Substitutions in a minibinder against ThiS

The starting design is a helical minibinder of 92 residues, and the model finds no settled way for it to sit on its target, the thiamine biosynthesis protein ThiS. None of these binders has been made or tested, so all structures and binding effects are predictions.

Target sequence: MTITCNGEAVSTTACSLADLLTARLGEPAPPGVAVAVNGEVLPRSVWAAPLLLEGDVVEIVTAVQGG

Starting design: SNPFRKLSLAEKKEAREEFQRFIRLLELYAPFGLIKEIVELFREKMKRKFGDVMDELVDRIAEKLEENKGKPIDEKLVVELGEIFREFMENQ

Structure prediction before any mutation:
């Protein structure tokens, strides 16, 4: 499926935010990370659930993302 | 064919939002013994928004929660409930 991650179109087989985070940051629940889907920040408790859908807009923000 | 159960992608995303709220309520209030009440509130909202077919989804979720009786709402259970939700929605 195709999602948008931090403004970039991504073709992915990830089913969950945890899968997406593993692919991008190397672990499923990295410290100092916030995730929003379609403008709503999601608590870590739901990151491992396989809830990603086609066309989701995901924003991943880290404490060391630089700025 | 089973055209009566087709939900649009937008409706599936709205249903997912309701499911995520449901998970949050379970985590907050399960220690107070309110799981059945929370399940019934979820059932009522899902049926009102998305139709009576949602009884099937909620029945499967309730069954999984009964199997987890006496144990905390942990990440493993949340993943299993999410799998039930995803599987059901893929067949809509």
């Amino acid at each position: 499926m195709t999602i948008t991650c931090n403004g970039e179109a991504v073709s992915t087989t990830a089913c969950s935010l945890a899968d997406l985070l593993t692919a991008r940051l190397g672990e499923p629940a990295p410290p100092g990370v916030a995730v929003a889907v379609n403008g709503e920040v999601l608590p870590r408790s739901v990151w491992a659930a396989p809830l990603l859908l086609e066309g989701d807009v995901v924003e991943i923000v880290t404490a060391v993302q630089g700025g | 064919s089973n055209p009566f159960r087709k939900l649009s992608l937008a409706e599936k995303k709205e249903a997912r939002e309701e499911f995520q709220r449901f998970i949050r309520l379970l985590e907050l209030y399960a220690p107070f013994g309110l799981i059945k009440e929370i399940v019934e509130l979820f059932r009522e909202k899902m049926k009102r928004k998305f139709g009576d077919v949602m009884d099937e989804l909620v029945d499967r979720i309730a069954e999984k929660l009964e199997e987890n009786k006496g144990k905390p709402i942990d990440e493993k259970l949340v993943v299993e409930l999410g799998e039930i939700f995803r599987e059901f929605m893929e067949n809509q």

Each mutant is built from the best design so far, called the parent, and is compared with it. Substitutions are always in the binder, and the first parent is the starting design.

The first mutant has alanine in place of Val78, in helix 4. With the parent's position uncertain, the valine has no assignable partner on the target. The alanine variant is predicted to bind worse. It has less nonpolar surface, though no contact ties that to the result.

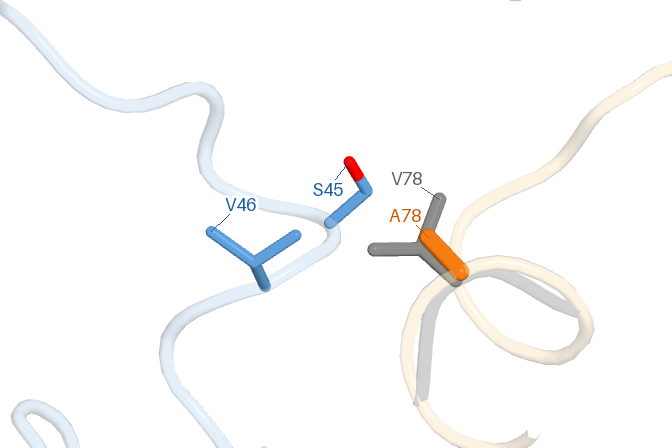
Alanine (orange) in place of Val78 (gray), with target Ser45 and Val46 in blue. Each close-up shows one of several predicted models, with close polar atoms joined by dashes; the description keeps to bonds found in a majority of the models.

Tryptophan in place of Leu9, in helix 1, comes with threonine in place of Val79, in helix 4. Compared with the parent, this binder shows a loss of predicted affinity. One substitution adds bulk and the other polarity, and their effects cannot be separated.

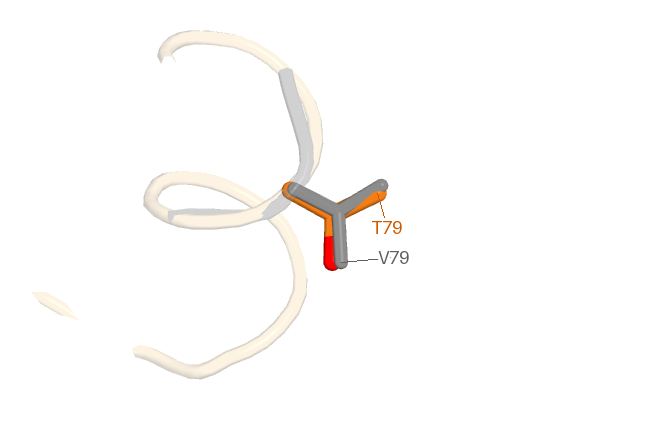
Threonine in place of Val79, with no target residue near enough to draw.

Glycine in place of Lys13 and arginine in place of Glu27 both fall in helix 1. Per the model, they probably impair recognition of the target. Glycine tends to loosen a helix, but the charge reversal could equally be responsible.

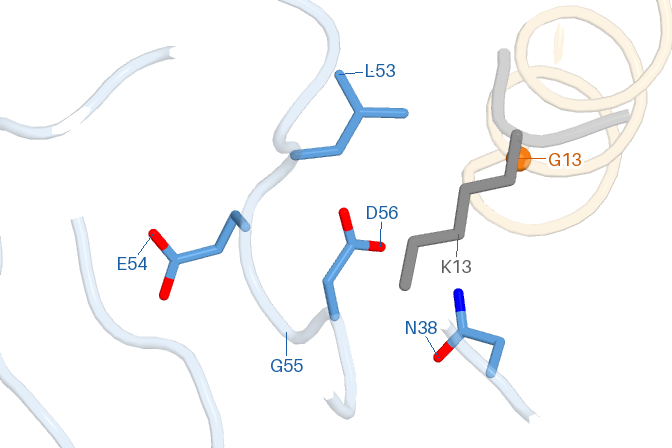
Glycine in place of Lys13, with target Leu53, Glu54 and Asp56.

Arginine in place of Glu27 is next paired with serine in place of Val78. This variant is expected to bind worse. Both smaller replacements for Val78 now accompany a loss, as do both uses of this arginine, so either change may contribute.

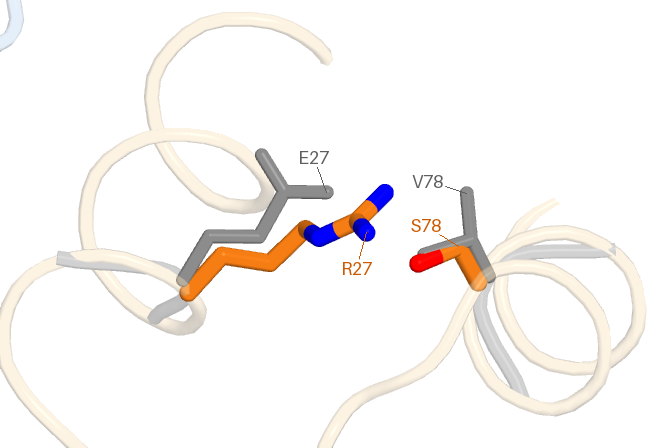
Arginine in place of Glu27 and serine in place of Val78, with no target residue in view.

Another helix 1 mutant has isoleucine in place of Arg16 and aspartate in place of Glu27. Its computed affinity falls below the parent's. It removes a positive charge and shortens an acidic side chain, with no reliable contacts to show which matters.

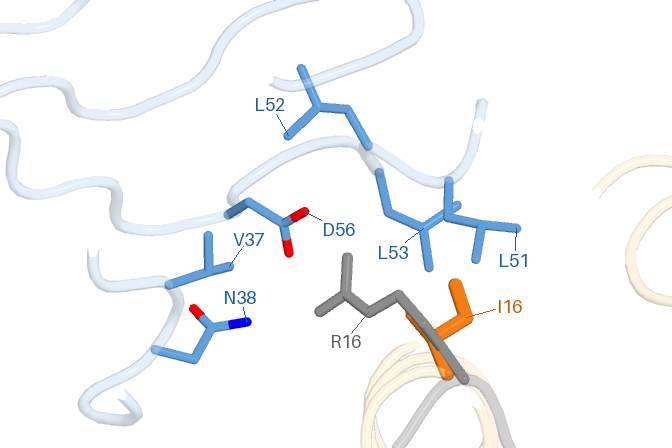
Isoleucine in place of Arg16, with target Leu51, Leu53 and Asp56.

Arginine in place of Lys12, in helix 1, and aspartate in place of Glu83, in helix 4, both preserve charge. The model suggests that the pair weakens recognition. Side-chain shape or aspartate's poorer fit to helices may be involved.

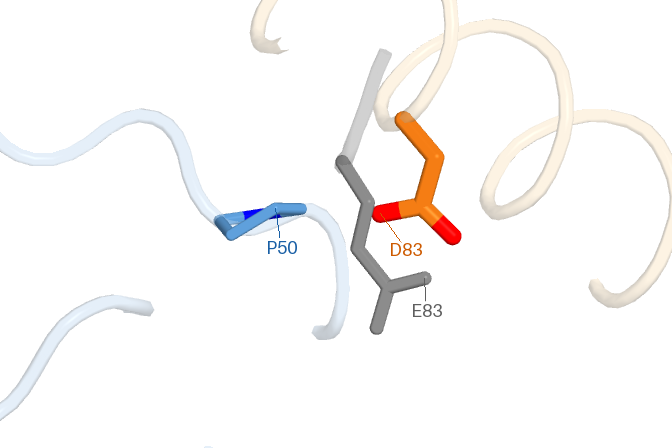
Aspartate in place of Glu83, with target Pro50.

Asparagine in place of Leu9 is combined with arginine in place of Lys12. The variant is predicted to bind less well. Both positions have been changed only alongside another, so the cause remains open.

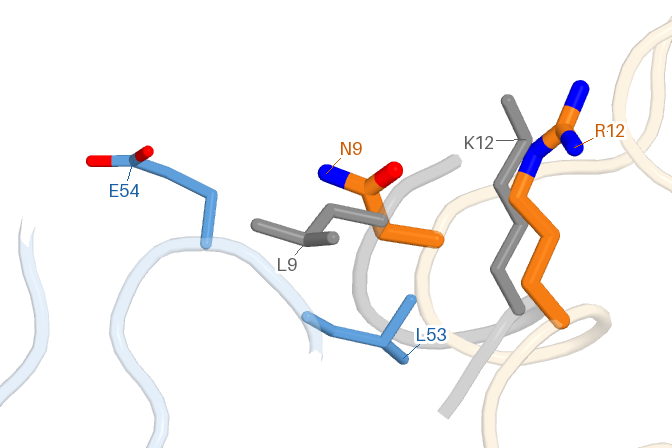
Asparagine in place of Leu9 and arginine in place of Lys12, with target Leu53 and Glu54.

Tyrosine in place of Phe19, in helix 1, comes with aspartate in place of Phe85, in helix 4. Relative to the parent, this binder loses modelled affinity. Both changes put polar groups on formerly nonpolar side chains, which could disturb the fold or a binding surface.

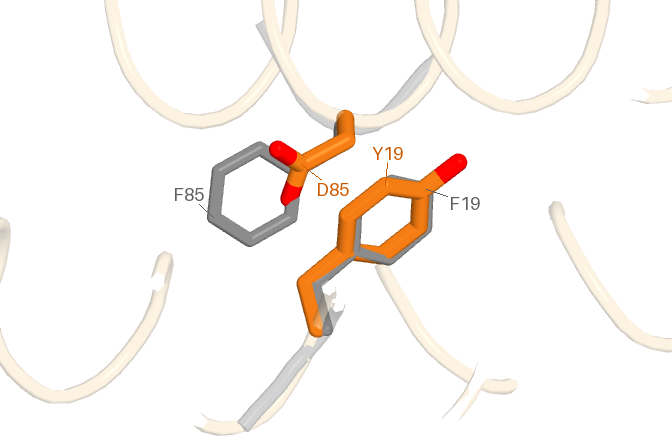
Tyrosine in place of Phe19 and aspartate in place of Phe85, with no target residue in view.

Tyrosine in place of Phe85, made alone, adds just a hydroxyl to the ring. Per the model, it probably impairs recognition. Taken with the aspartate result, this suggests that position 85 prefers a wholly nonpolar side chain.

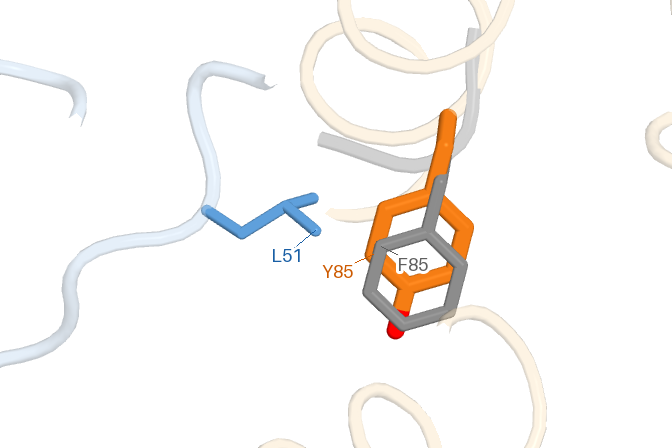
Tyrosine in place of Phe85, with target Leu51.

Valine in place of Glu75 and lysine in place of Arg86 both lie in helix 4. The variant is predicted to bind about as well as the parent. The changes may be harmless or may offset each other, and the starting design remains the parent.

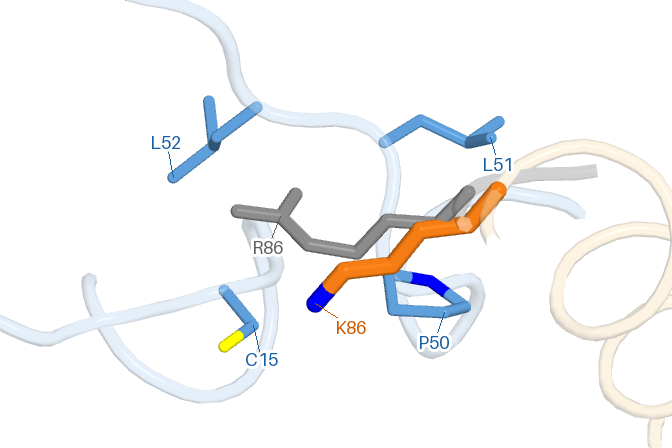
Lysine in place of Arg86, with target Cys15, Pro50 and Leu52.

Aspartate in place of Asn2, in the N-terminal loop, comes with leucine in place of Phe19, in helix 1. Neither old residue has a defined partner. Compared with the parent, this binder shows a large gain in predicted affinity, and it now takes a definite position on the target. Leu19 rests against target Leu51, while Asp2 makes no lasting contact. A plausible reading is that leucine keeps the site nonpolar while letting helix 1 fit where an aromatic ring does not, although neither substitution is tried alone. Both are carried forward in the new parent.

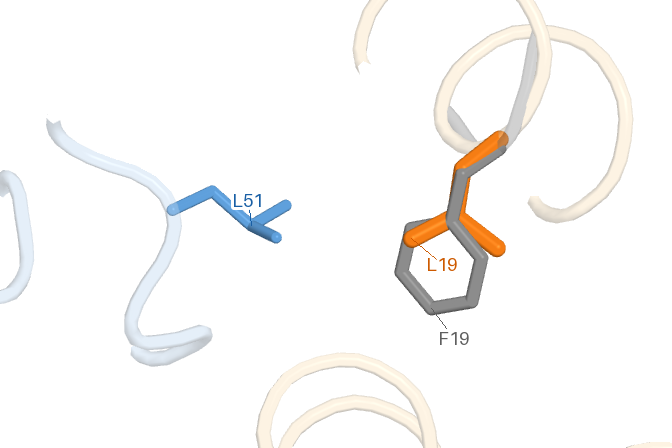
Leucine in place of Phe19, with target Leu51.

The next mutant has leucine in place of Gln20, a helix 1 residue that lies against target Leu42. Per the model, this probably enhances recognition, and by a wide margin. Leu20 keeps the contact with target Leu42 and also reaches target Val46. These are hydrocarbon side chains with nothing to offer glutamine's amide, so leucine likely covers them more fully without the cost of burying a polar group. Here the gain belongs to a single substitution, and this mutant becomes the parent.

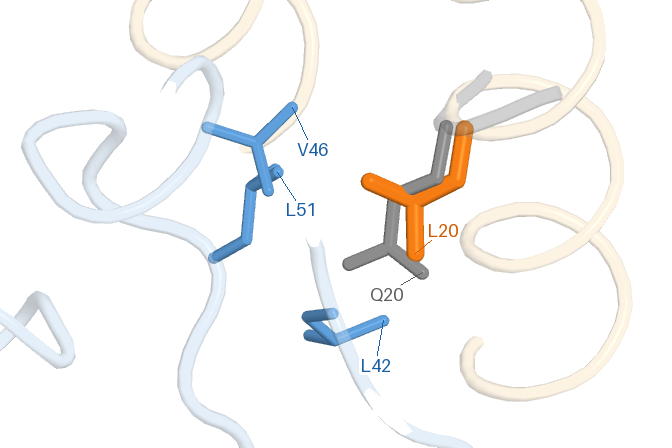
Leucine in place of Gln20, with target Leu42, Val46 and Leu51.

Arginine in place of Lys13 is paired with isoleucine in place of Glu27. In the parent, Lys13 leans on target Leu53 and hydrogen-bonds to the backbone of target Glu54, while Glu27 hydrogen-bonds to target Ser45. The variant is predicted to bind worse. Arg13 bonds to the target backbone at Glu54 and Gly55 and forms a salt bridge with target Asp56, but gives up the packing against Leu53. Ile27 only grazes target Ser45, and its side chain cannot accept a hydrogen bond. The added polar contacts apparently do not repay what the pair loses.

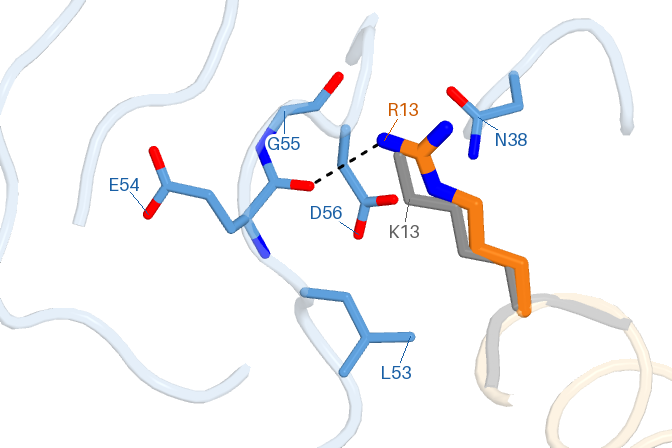
Arginine in place of Lys13, with target Leu53, Glu54, Gly55 and Asp56.

Arginine in place of Glu17 reverses the charge of a helix 1 residue with no consistent target contact. Against the parent, the binder shows essentially no change in computed affinity. Arg17 does form a salt bridge with target Glu40, but such a pair may gain little if water already serves both charges well. The substitution is not kept.

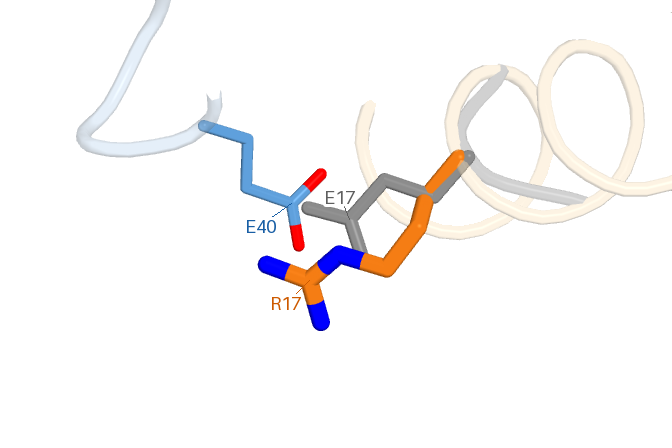
Arginine in place of Glu17, with target Glu40.

Isoleucine in place of Arg16 now comes with methionine in place of Glu83. Arg16 lies along target Leu51 and Leu53, hydrogen-bonds to the Leu51 backbone and forms a salt bridge with target Asp56. Glu83 rests on target Pro50. The model indicates that recognition is probably much impaired. Ile16 and Met83 retain the nonpolar contacts, but the arginine's hydrogen bond and salt bridge are gone. Elsewhere, binder Lys13 takes up target Asp56, binder Leu9 meets target Leu53, and binder Glu75 leaves target Ala48. Loss of the arginine's polar bonds is a likely cause, though the methionine may share the blame.

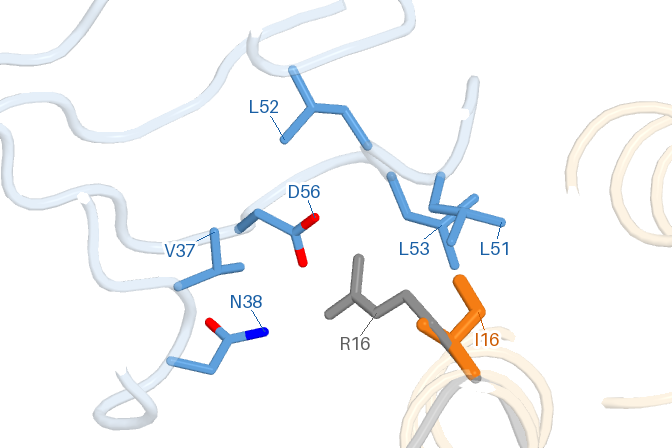
Isoleucine in place of Arg16, with target Leu51, Leu53 and Asp56.

Phenylalanine in place of Arg16 and asparagine in place of Leu19 alter neighbouring turns of helix 1, where both old residues touch target Leu51. This variant is predicted to bind far worse, and the model can no longer place it reliably. Phenylalanine cannot supply arginine's polar bonds, and asparagine brings an amide to a nonpolar contact. Either could undo the interface.

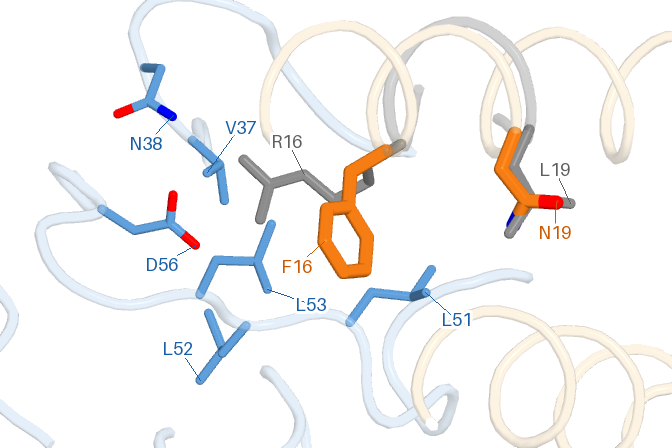
Phenylalanine in place of Arg16 and asparagine in place of Leu19, with target Leu51, Leu53 and Asp56.

Tyrosine in place of Leu19 is combined with methionine in place of Leu20. In the parent, Leu19 meets target Leu51, and Leu20 covers target Leu42 and Val46. By comparison, this binder shows a large loss of predicted affinity, and its position on the target becomes uncertain. Every design with an aromatic ring at position 19 shares that uncertainty, which suggests limited room there. The flexible methionine is not tried alone and may also contribute.

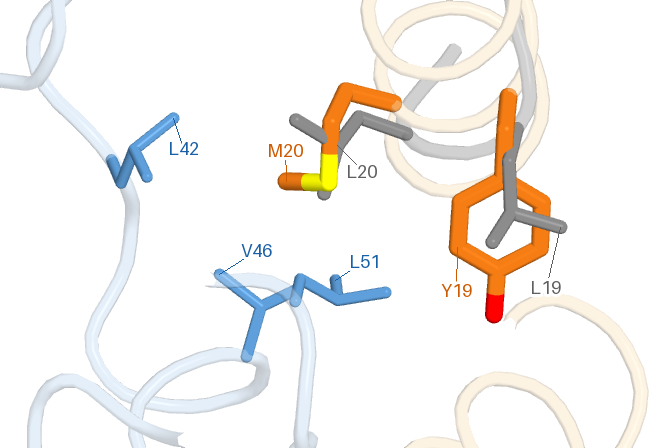
Tyrosine in place of Leu19 and methionine in place of Leu20, with target Leu42, Val46 and Leu51.

Lysine in place of Gly82 changes a helix 4 residue that lightly brushes target Ala49, Pro50 and Leu51. Per the model, it probably impairs recognition severely, and no dependable arrangement of the complex remains. Glycine's lack of a side chain likely lets the helix approach this target loop, leaving no space for a long, charged lysine. A position can thus matter despite making only faint contact.

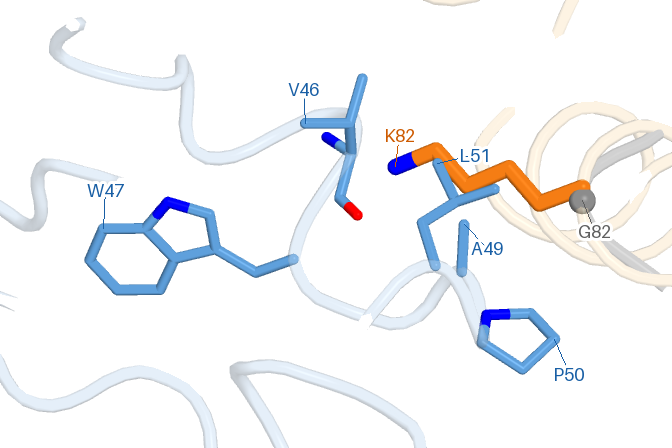
Lysine in place of Gly82, with target Ala49, Pro50 and Leu51.

Histidine in place of Lys47 falls in helix 2, where the lysine has no persistent contact with the target. The variant is expected to bind about as well as the parent. His47 does not engage the target either, which fits a position outside the interface, and it is not kept.

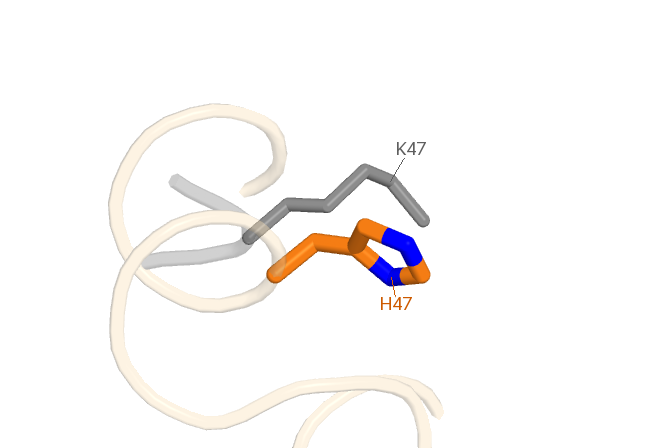
Histidine in place of Lys47, with no target residue near enough to draw.

The best design overall has aspartate in place of Asn2, leucine in place of Phe19 and leucine in place of Gln20. It is predicted to bind far better than the starting design, through a confidently modelled interface on helices 1 and 4.

Final design: SDPFRKLSLAEKKEAREELLRFIRLLELYAPFGLIKEIVELFREKMKRKFGDVMDELVDRIAEKLEENKGKPIDEKLVVELGEIFREFMENQ

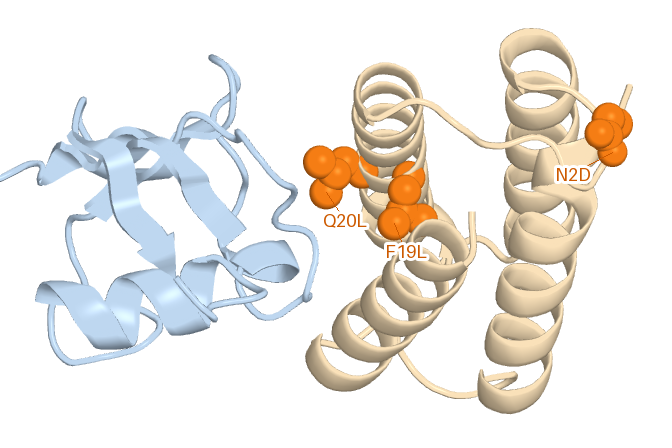
The final complex, with the target pale blue, the binder pale orange and the substituted Asp2, Leu19 and Leu20 as orange spheres.

The predictions favor a binder that covers the nonpolar surface of ThiS with side chains of the right size. Leucine suits position 19, against target Leu51, and position 20, across target Leu42 and Val46, with the cleanest evidence at position 20. On helix 4, they favor keeping Phe85 against target Leu51 and Val78 against target Val46, with glycine at position 82 where the target loop comes close. Binder Glu75 and Val79 add packing against target Ala48, Glu83 against target Pro50, and Leu9 against target Glu54.

Around this surface, the favored design uses long polar side chains. Arg16 combines packing with a backbone hydrogen bond and a salt bridge to target Asp56. Lys13 and Arg86 also pack against the target loop and bond to its backbone, and Glu27 bonds to target Ser45. The predictions argue against lysine at position 82 and polar groups at position 85 and, on the evidence of paired substitutions, against aromatic or polar residues at position 19 and nonpolar ones at position 16. An extra salt bridge from position 17 brings no predicted benefit.